# Tuning a minibinder against a Pseudomonas DUF3077 protein

The target was a DUF3077 domain-containing protein from Pseudomonas, and the sequence used may represent just one domain. The site considered here spans helical stretches rich in charged and polar side chains, along with a loop near the C-terminus.

Target sequence: MTKKLVPDPPTSSPVPIAAHDLNHFEMQLNQVYDVLRCATAIAYECADNLQGQPRDLAMGSMHLIGHARKMVHELLDQLQPVVPDTDGLAN

The 90-residue starting binder: GKEIKMSEKELEELLKNQSIMAYRIFRLAQRKYDNDPSIKPEIIVPLDKNGEIIIFPAEIEGKTYRLAKEGAEKEKDYSTINFEFSPENQ

Folding the sequences together gives this model.
Amino acid sequence: MTKKLVPDPPTSSPVPIAAHDLNHFEMQLNQVYDVLRCATAIAYECADNLQGQPRDLAMGSMHLIGHARKMVHELLDQLQPVVPDTDGLAN
Amino acid sequence: GKEIKMSEKELEELLKNQSIMAYRIFRLAQRKYDNDPSIKPEIIVPLDKNGEIIIFPAEIEGKTYRLAKEGAEKEKDYSTINFEFSPENQ
């Protein structure tokens, strides 16, 4: 394994992300989305078994997790898959 | 060709095991439905005679996600999986 520790120049120009790195980021974000989906379901089940203020707190937690989930969804929409114009080379 | 019925979980597993690009398109449609159930995305997966996904270039037309190049259905022994995200398939 080779490590490069040379600092980038103090410019604000980002390094372009290669297509395979975008696929990796998308897969990681999909995993985060799945974790948030599970967390939402857990919070819902908790709220469903509670009454009064504890139920309201569980519902609030569910809404906060849902907001984060929507943010991840919007990021994934920005990464929308690029379909290569190459026959038979899909993974 | 023949139409094959699959559940969402069976289709997800199939695509995940055969092509990361097909799986990415499936997840795009899945998230679109999850975030706006009124859309009801539809995925069409052509398969060759060996049951393998005929893939690329994929086409997206409105809510329809087709995982094969135009004309793939002309193969003599191909099949298709037609899946729609909808309340009936939850």

All structures and outcomes were computed rather than measured, with each effect coming from a comparison of predicted interfaces. In each round, a script mutated the best binder so far, called the reference.

## Round 1: P46→Q and E52→N

P46 lay in the binder's second strand and E52 in a loop. The starting design had no reliable placement on the target, so their contacts were unknown. Computed binding went up, and the variant became the reference. Neither new residue held a steady contact, leaving the gain unexplained.

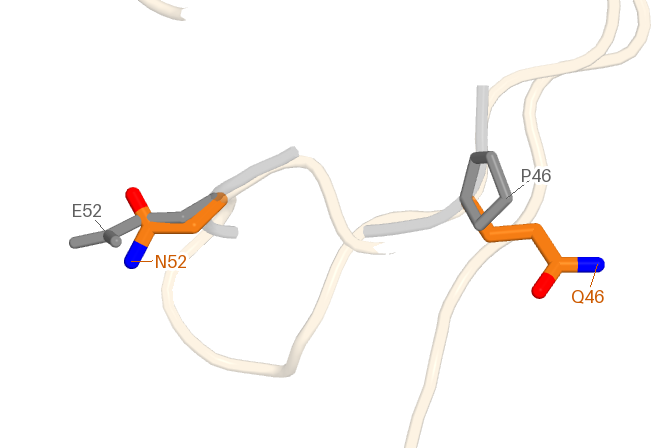
P46→Q and E52→N, with old side chains gray and new ones orange; target residues, blue in close-ups, are too distant to appear. Throughout, dashed lines are the polar contacts of just the one model drawn; the text follows the consensus of the predictions, so the two can differ.

## Round 2: R24→K and L67→E

R24, in the binder's second helix, hydrogen-bonded to target N23 and formed a salt bridge with target E26. Loop residue L67 rested against target T86, G88 and L89. The calculation strongly disfavored the pair, and the binder could no longer be placed reliably. Lysine may not reproduce arginine's reach and hydrogen bonding, or glutamate may suit leucine's partly nonpolar surroundings poorly.

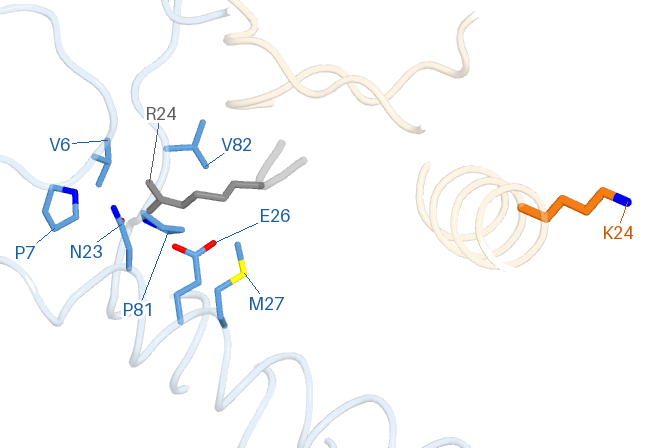
R24→K near target N23, E26, M27 and V82.

## Round 3: N17→L, A22→D and K69→A

N17 and A22, in the binder's first and second helices, had no steady target partners, while loop residue K69 grazed target L89. This variant was expected to be a much weaker binder. No dependable complex emerged. So little lost contact hardly explains that, though aspartate might have destabilized the helix.

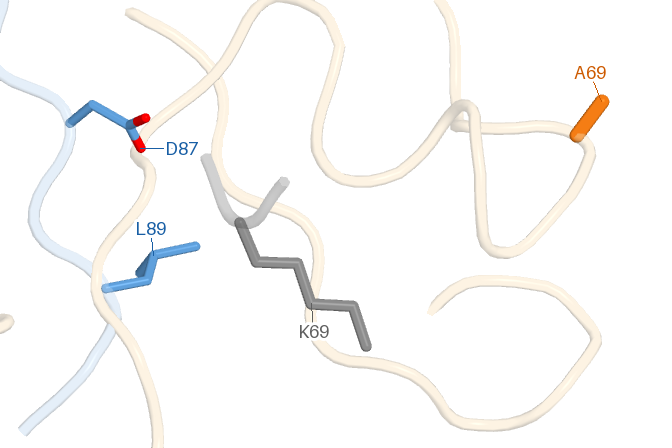
K69→A beside target D87 and L89.

## Round 4: N82→E

N82 sat in the binder's fifth strand without a lasting target contact. The mutation was predicted to boost binding greatly and was carried forward. E82 made no steady contact either, but binder K16 now met target M27, and binder K32 met target H73. The benefit was presumably indirect, perhaps through altered charge balance.

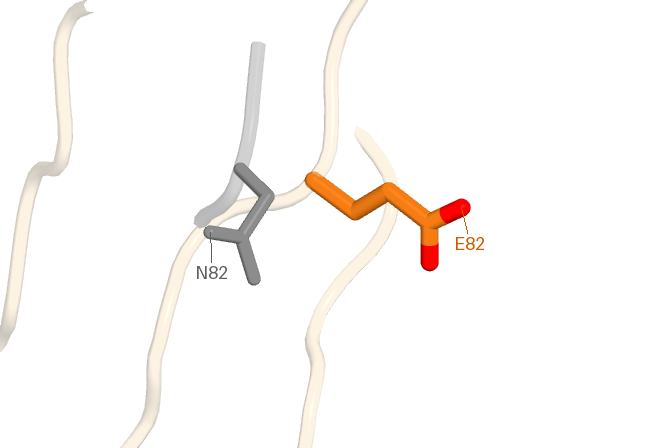
N82→E, with no target residue close enough to show.

## Round 5: L28→N, Y65→R and E88→W

L28 in the binder's second helix touched target V82, and Y65 in its fourth strand lay against target V82, V83 and P84. Loop residue E88 had a backbone hydrogen bond with target R37. Computed binding fell sharply, leaving no trustworthy arrangement. Putting polar and charged groups against the target's valines is a plausible cause, though the tryptophan could also have contributed.

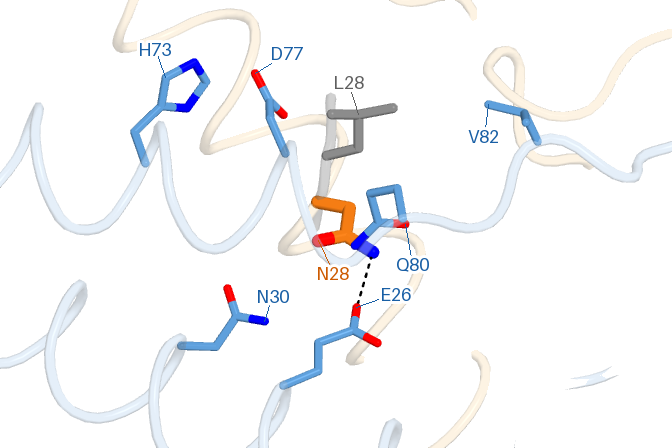
L28→N near target N30, Q80 and V82.

## Round 6: Y23→L, L28→V and R31→P

Along the binder's second helix, Y23 touched target M27 and L28 touched target V82. R31 hydrogen-bonded to target N30 and H73 while nestling against target Y33, H73 and L76. The variant badly underperformed in silico, and its position became uncertain. Proline probably disrupted the helix, although the other mutations also reshaped contacting side chains.

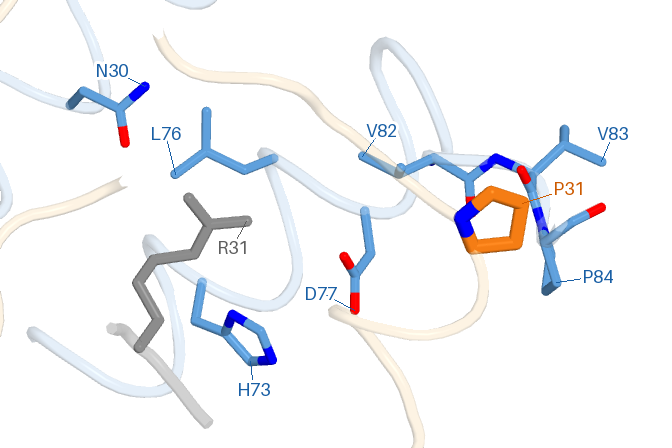
R31→P with target N30, H73 and L76.

## Round 7: R27→P, R31→M and K32→E

On the same helix, R27 touched target N30 and formed a salt bridge with target D34. R31 held the contacts just described, and K32 leaned on target H73. The trio was predicted to diminish binding severely, with no clear docking geometry. Likely contributors were the helical proline and the removal of positive charge near target acids.

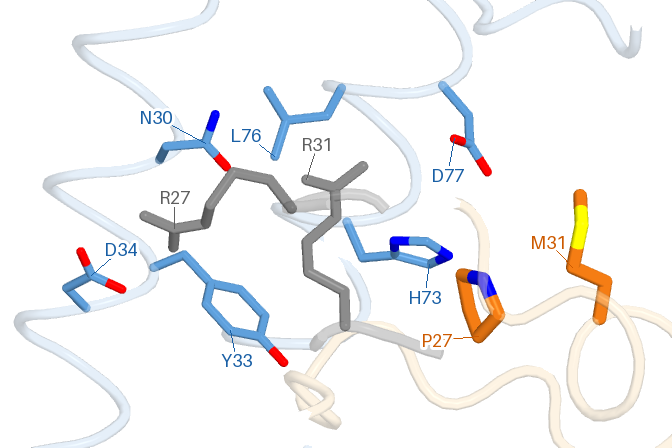
R27→P and R31→M near target N30, Y33, D34 and H73.

## Round 8: E3→T, K9→S and E75→Y

These binder residues, in the first strand, first helix and a loop respectively, had no persistent target contacts. The variant outperformed the reference in silico and replaced it. The new side chains also lacked steady partners, but binder R66 gained packing and a salt bridge with target D85, while binder K16 left target M27. That new charge pair may explain the gain, which cannot be assigned to one mutation.

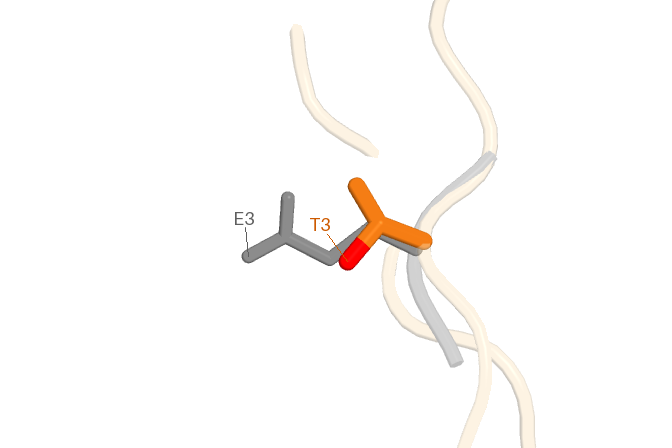
E3→T, with no target residue within drawing range.

## Round 9: R31→T, K32→L and K63→A

Binder R31 still lay against target Y33, H73 and L76, hydrogen-bonding to the histidine, which binder K32 only brushed. K63, in the fourth strand, touched target P84. Computed binding dropped steeply, and no reliable complex formed. Threonine is probably too short to replace arginine here, and alanine may have cost the contact with the target loop.

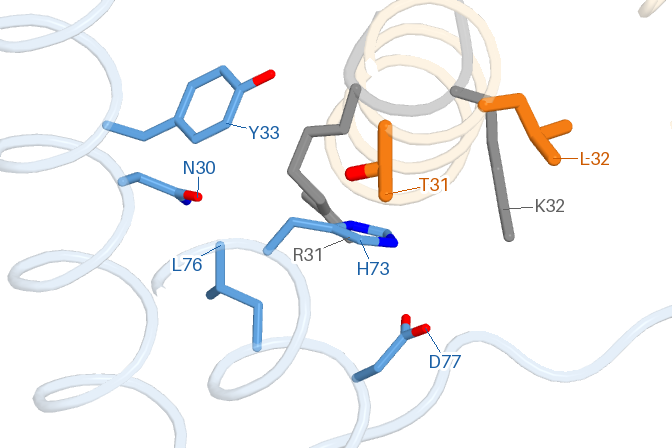
R31→T and K32→L beside target Y33, H73 and L76.

## Round 10: R27→K, R31→N and K32→E

Binder R27 paired with target D34, binder R31 sat among target Y33, H73 and L76, and binder K32 skimmed that histidine. These mutations were heavily disfavored by the calculation, leaving the placement unresolved. With no proline involved, the result suggests that the length and charge of these side chains mattered.

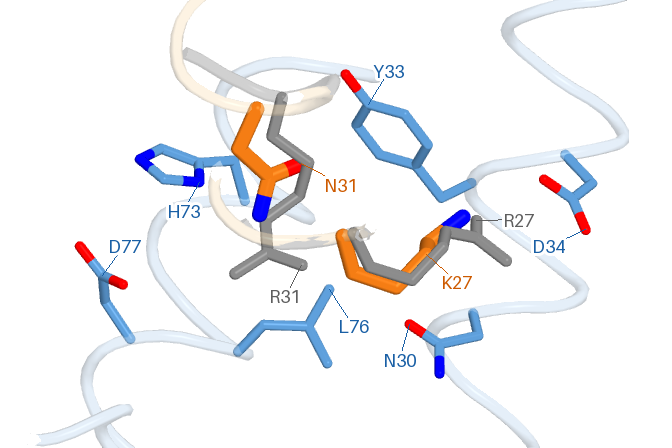
R27→K and R31→N near target N30, Y33, D34 and H73.

## Round 11: N35→D and Y65→R

N35, in the binder's second helix, lightly touched target K70, while binder Y65 covered target V82, V83 and P84. A far weaker binder was expected from this pair, and it had no settled position. Y65→R also featured in round 5, hinting that this nonpolar stretch accommodates arginine poorly.

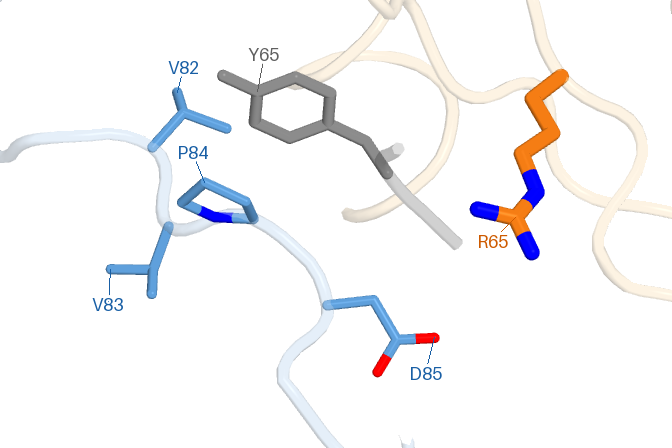
Y65→R alongside target V82, V83, P84 and D85.

## Round 12: D34→E and T64→R

The binder's own D34, in the second helix, hydrogen-bonded to target Y33, formed a salt bridge with target R37 and touched target R69. Fourth-strand T64 shared a backbone-to-backbone hydrogen bond with target D85. Computed binding plunged, and no credible placement remained. Glutamate's extra carbon may have misaligned the polar network, or arginine may have disturbed the strand.

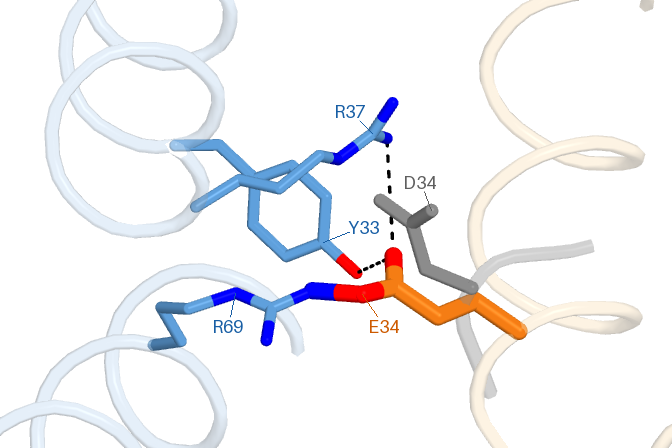
Binder D34→E among target Y33, R37 and R69.

## Round 13: Y23→T, R31→F and T64→R

Binder Y23 contacted target M27, binder R31 engaged target Y33, H73 and L76, and binder T64 held the backbone of target D85. In silico, the variant underperformed by a wide margin and could not be positioned with confidence. Phenylalanine cannot supply arginine's side-chain hydrogen bond, one possible cause alongside the other two mutations.

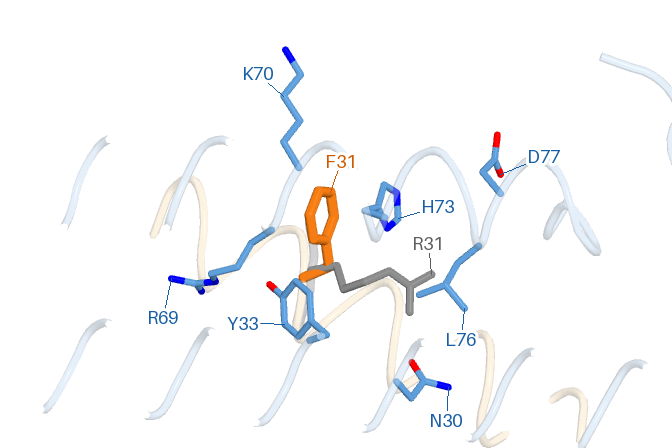
R31→F with target Y33, H73, L76 and D77.

## Round 14: S86→D, E88→D and N89→A

In the binder's terminal loop, S86 had no steady partner and E88 grazed target T40. Binder N89 rested on target R37 and made a backbone hydrogen bond with target R69. Computed binding went down. None of the replacements held a target contact, and losing that foothold apparently outweighed gains elsewhere, including a salt bridge between binder D34 and target R69.

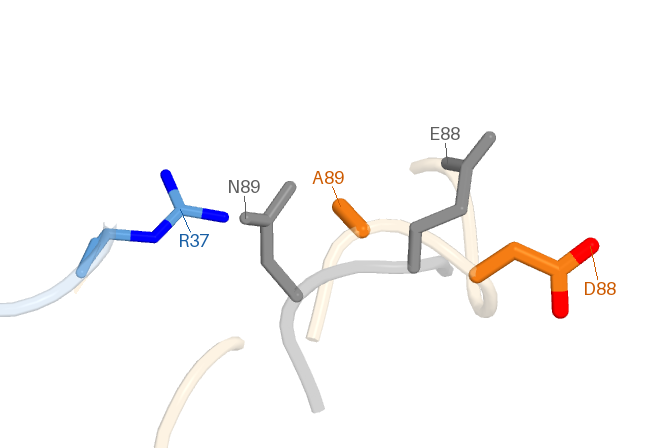
E88→D and N89→A near target R37.

## Round 15: A68→P

A68 occupied a binder loop with no consistent target contact. Computed binding was essentially unchanged, so the reference stayed. Proline likewise found no partner, although binder R31 gained a salt bridge with target D77. This loop position seemed to tolerate a stiffer backbone.

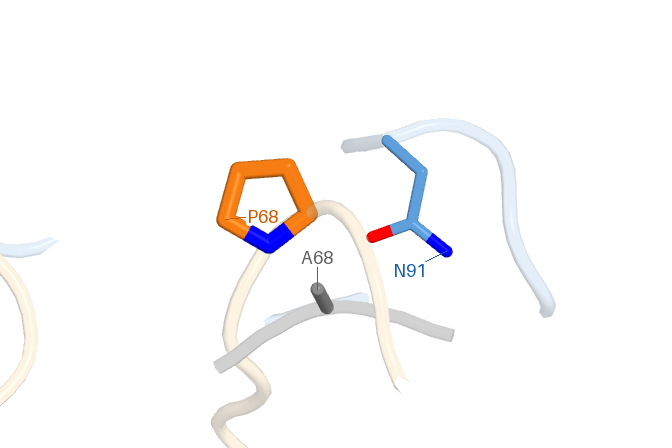
A68→P with target N91.

## Round 16: Q30→W

Q30, in the binder's second helix, lay against target R37. The mutation was predicted to diminish binding. Tryptophan kept that contact, but the binder shifted, and its R31 and K32 formed salt bridges with target D77. The bulky ring may have forced a poorer overall fit despite those additions.

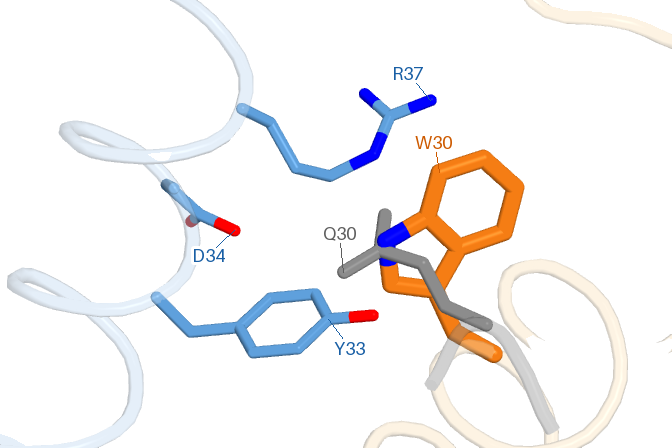
Q30→W beside target Y33, D34 and R37.

## Round 17: Y65→F and Q90→Y

Binder Y65 lay along target V82, V83 and P84, while the binder's terminal Q90 just reached target R69. The calculation strongly disfavored the variant. The binder moved: its Y90 met target R37, its F65 only brushed target P81 and V83, and its K63, T64 and R66 lost contacts with target P84 and D85. Either the missing hydroxyl or the new terminal ring could have drawn the strand away from the target loop.

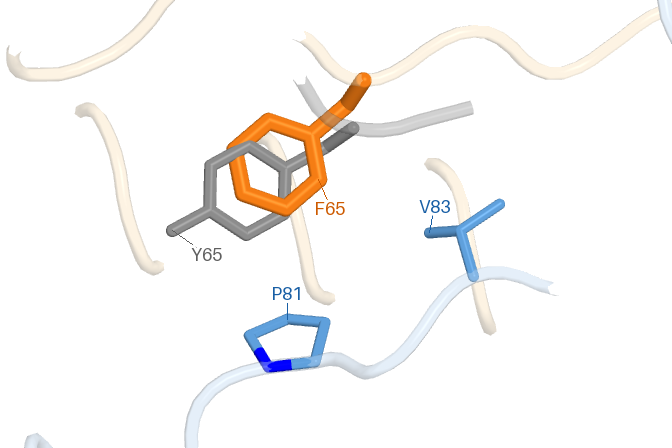
Y65→F near target P81 and V83.

## The resulting design

The best design came from round 8 and carried E3→T, K9→S, P46→Q, E52→N, E75→Y and N82→E. It was expected to be a far stronger binder than the start, with a confidently predicted interface. None of these mutations made steady target contacts, so their influence was probably indirect.

Final sequence: GKTIKMSESELEELLKNQSIMAYRIFRLAQRKYDNDPSIKPEIIVQLDKNGNIIIFPAEIEGKTYRLAKEGAEKYKDYSTIEFEFSPENQ

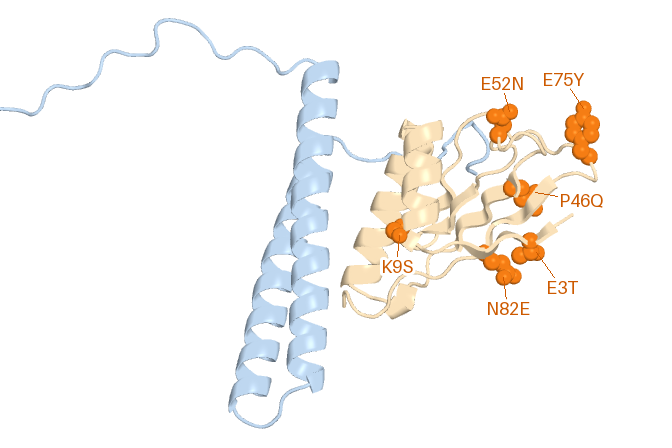
The final complex, with the target pale blue, the binder pale orange and side chains differing from the start as orange spheres.

## What this target wants

The predictions favor a binder helix that complements the target's charges. It presents arginines at 24 and 27 for target E26 and D34, another at 31 for target Y33, H73 and L76, and a short aspartate at 34 for target Y33 and R37. Binder Y23 and L28 supply nonpolar surfaces for target M27 and V82.

They also favor a strand along the target's V82 to D85 segment, with binder K63 and Y65 providing packing, T64 a backbone hydrogen bond and the adjoining R66 a salt bridge. Around target R37, the favored binder residues are acidic E8 and modest, polar Q30 and N89.

The calculations argue against tryptophan at binder position 30. Less certainly, because those mutations came in groups, they discourage prolines in the contact helix, replacing its interface arginines or Y65, and trimming the terminal loop's side chains. Extra salt bridges alone did not ensure better predicted binding, so the favored course is to keep helix and strand seated together.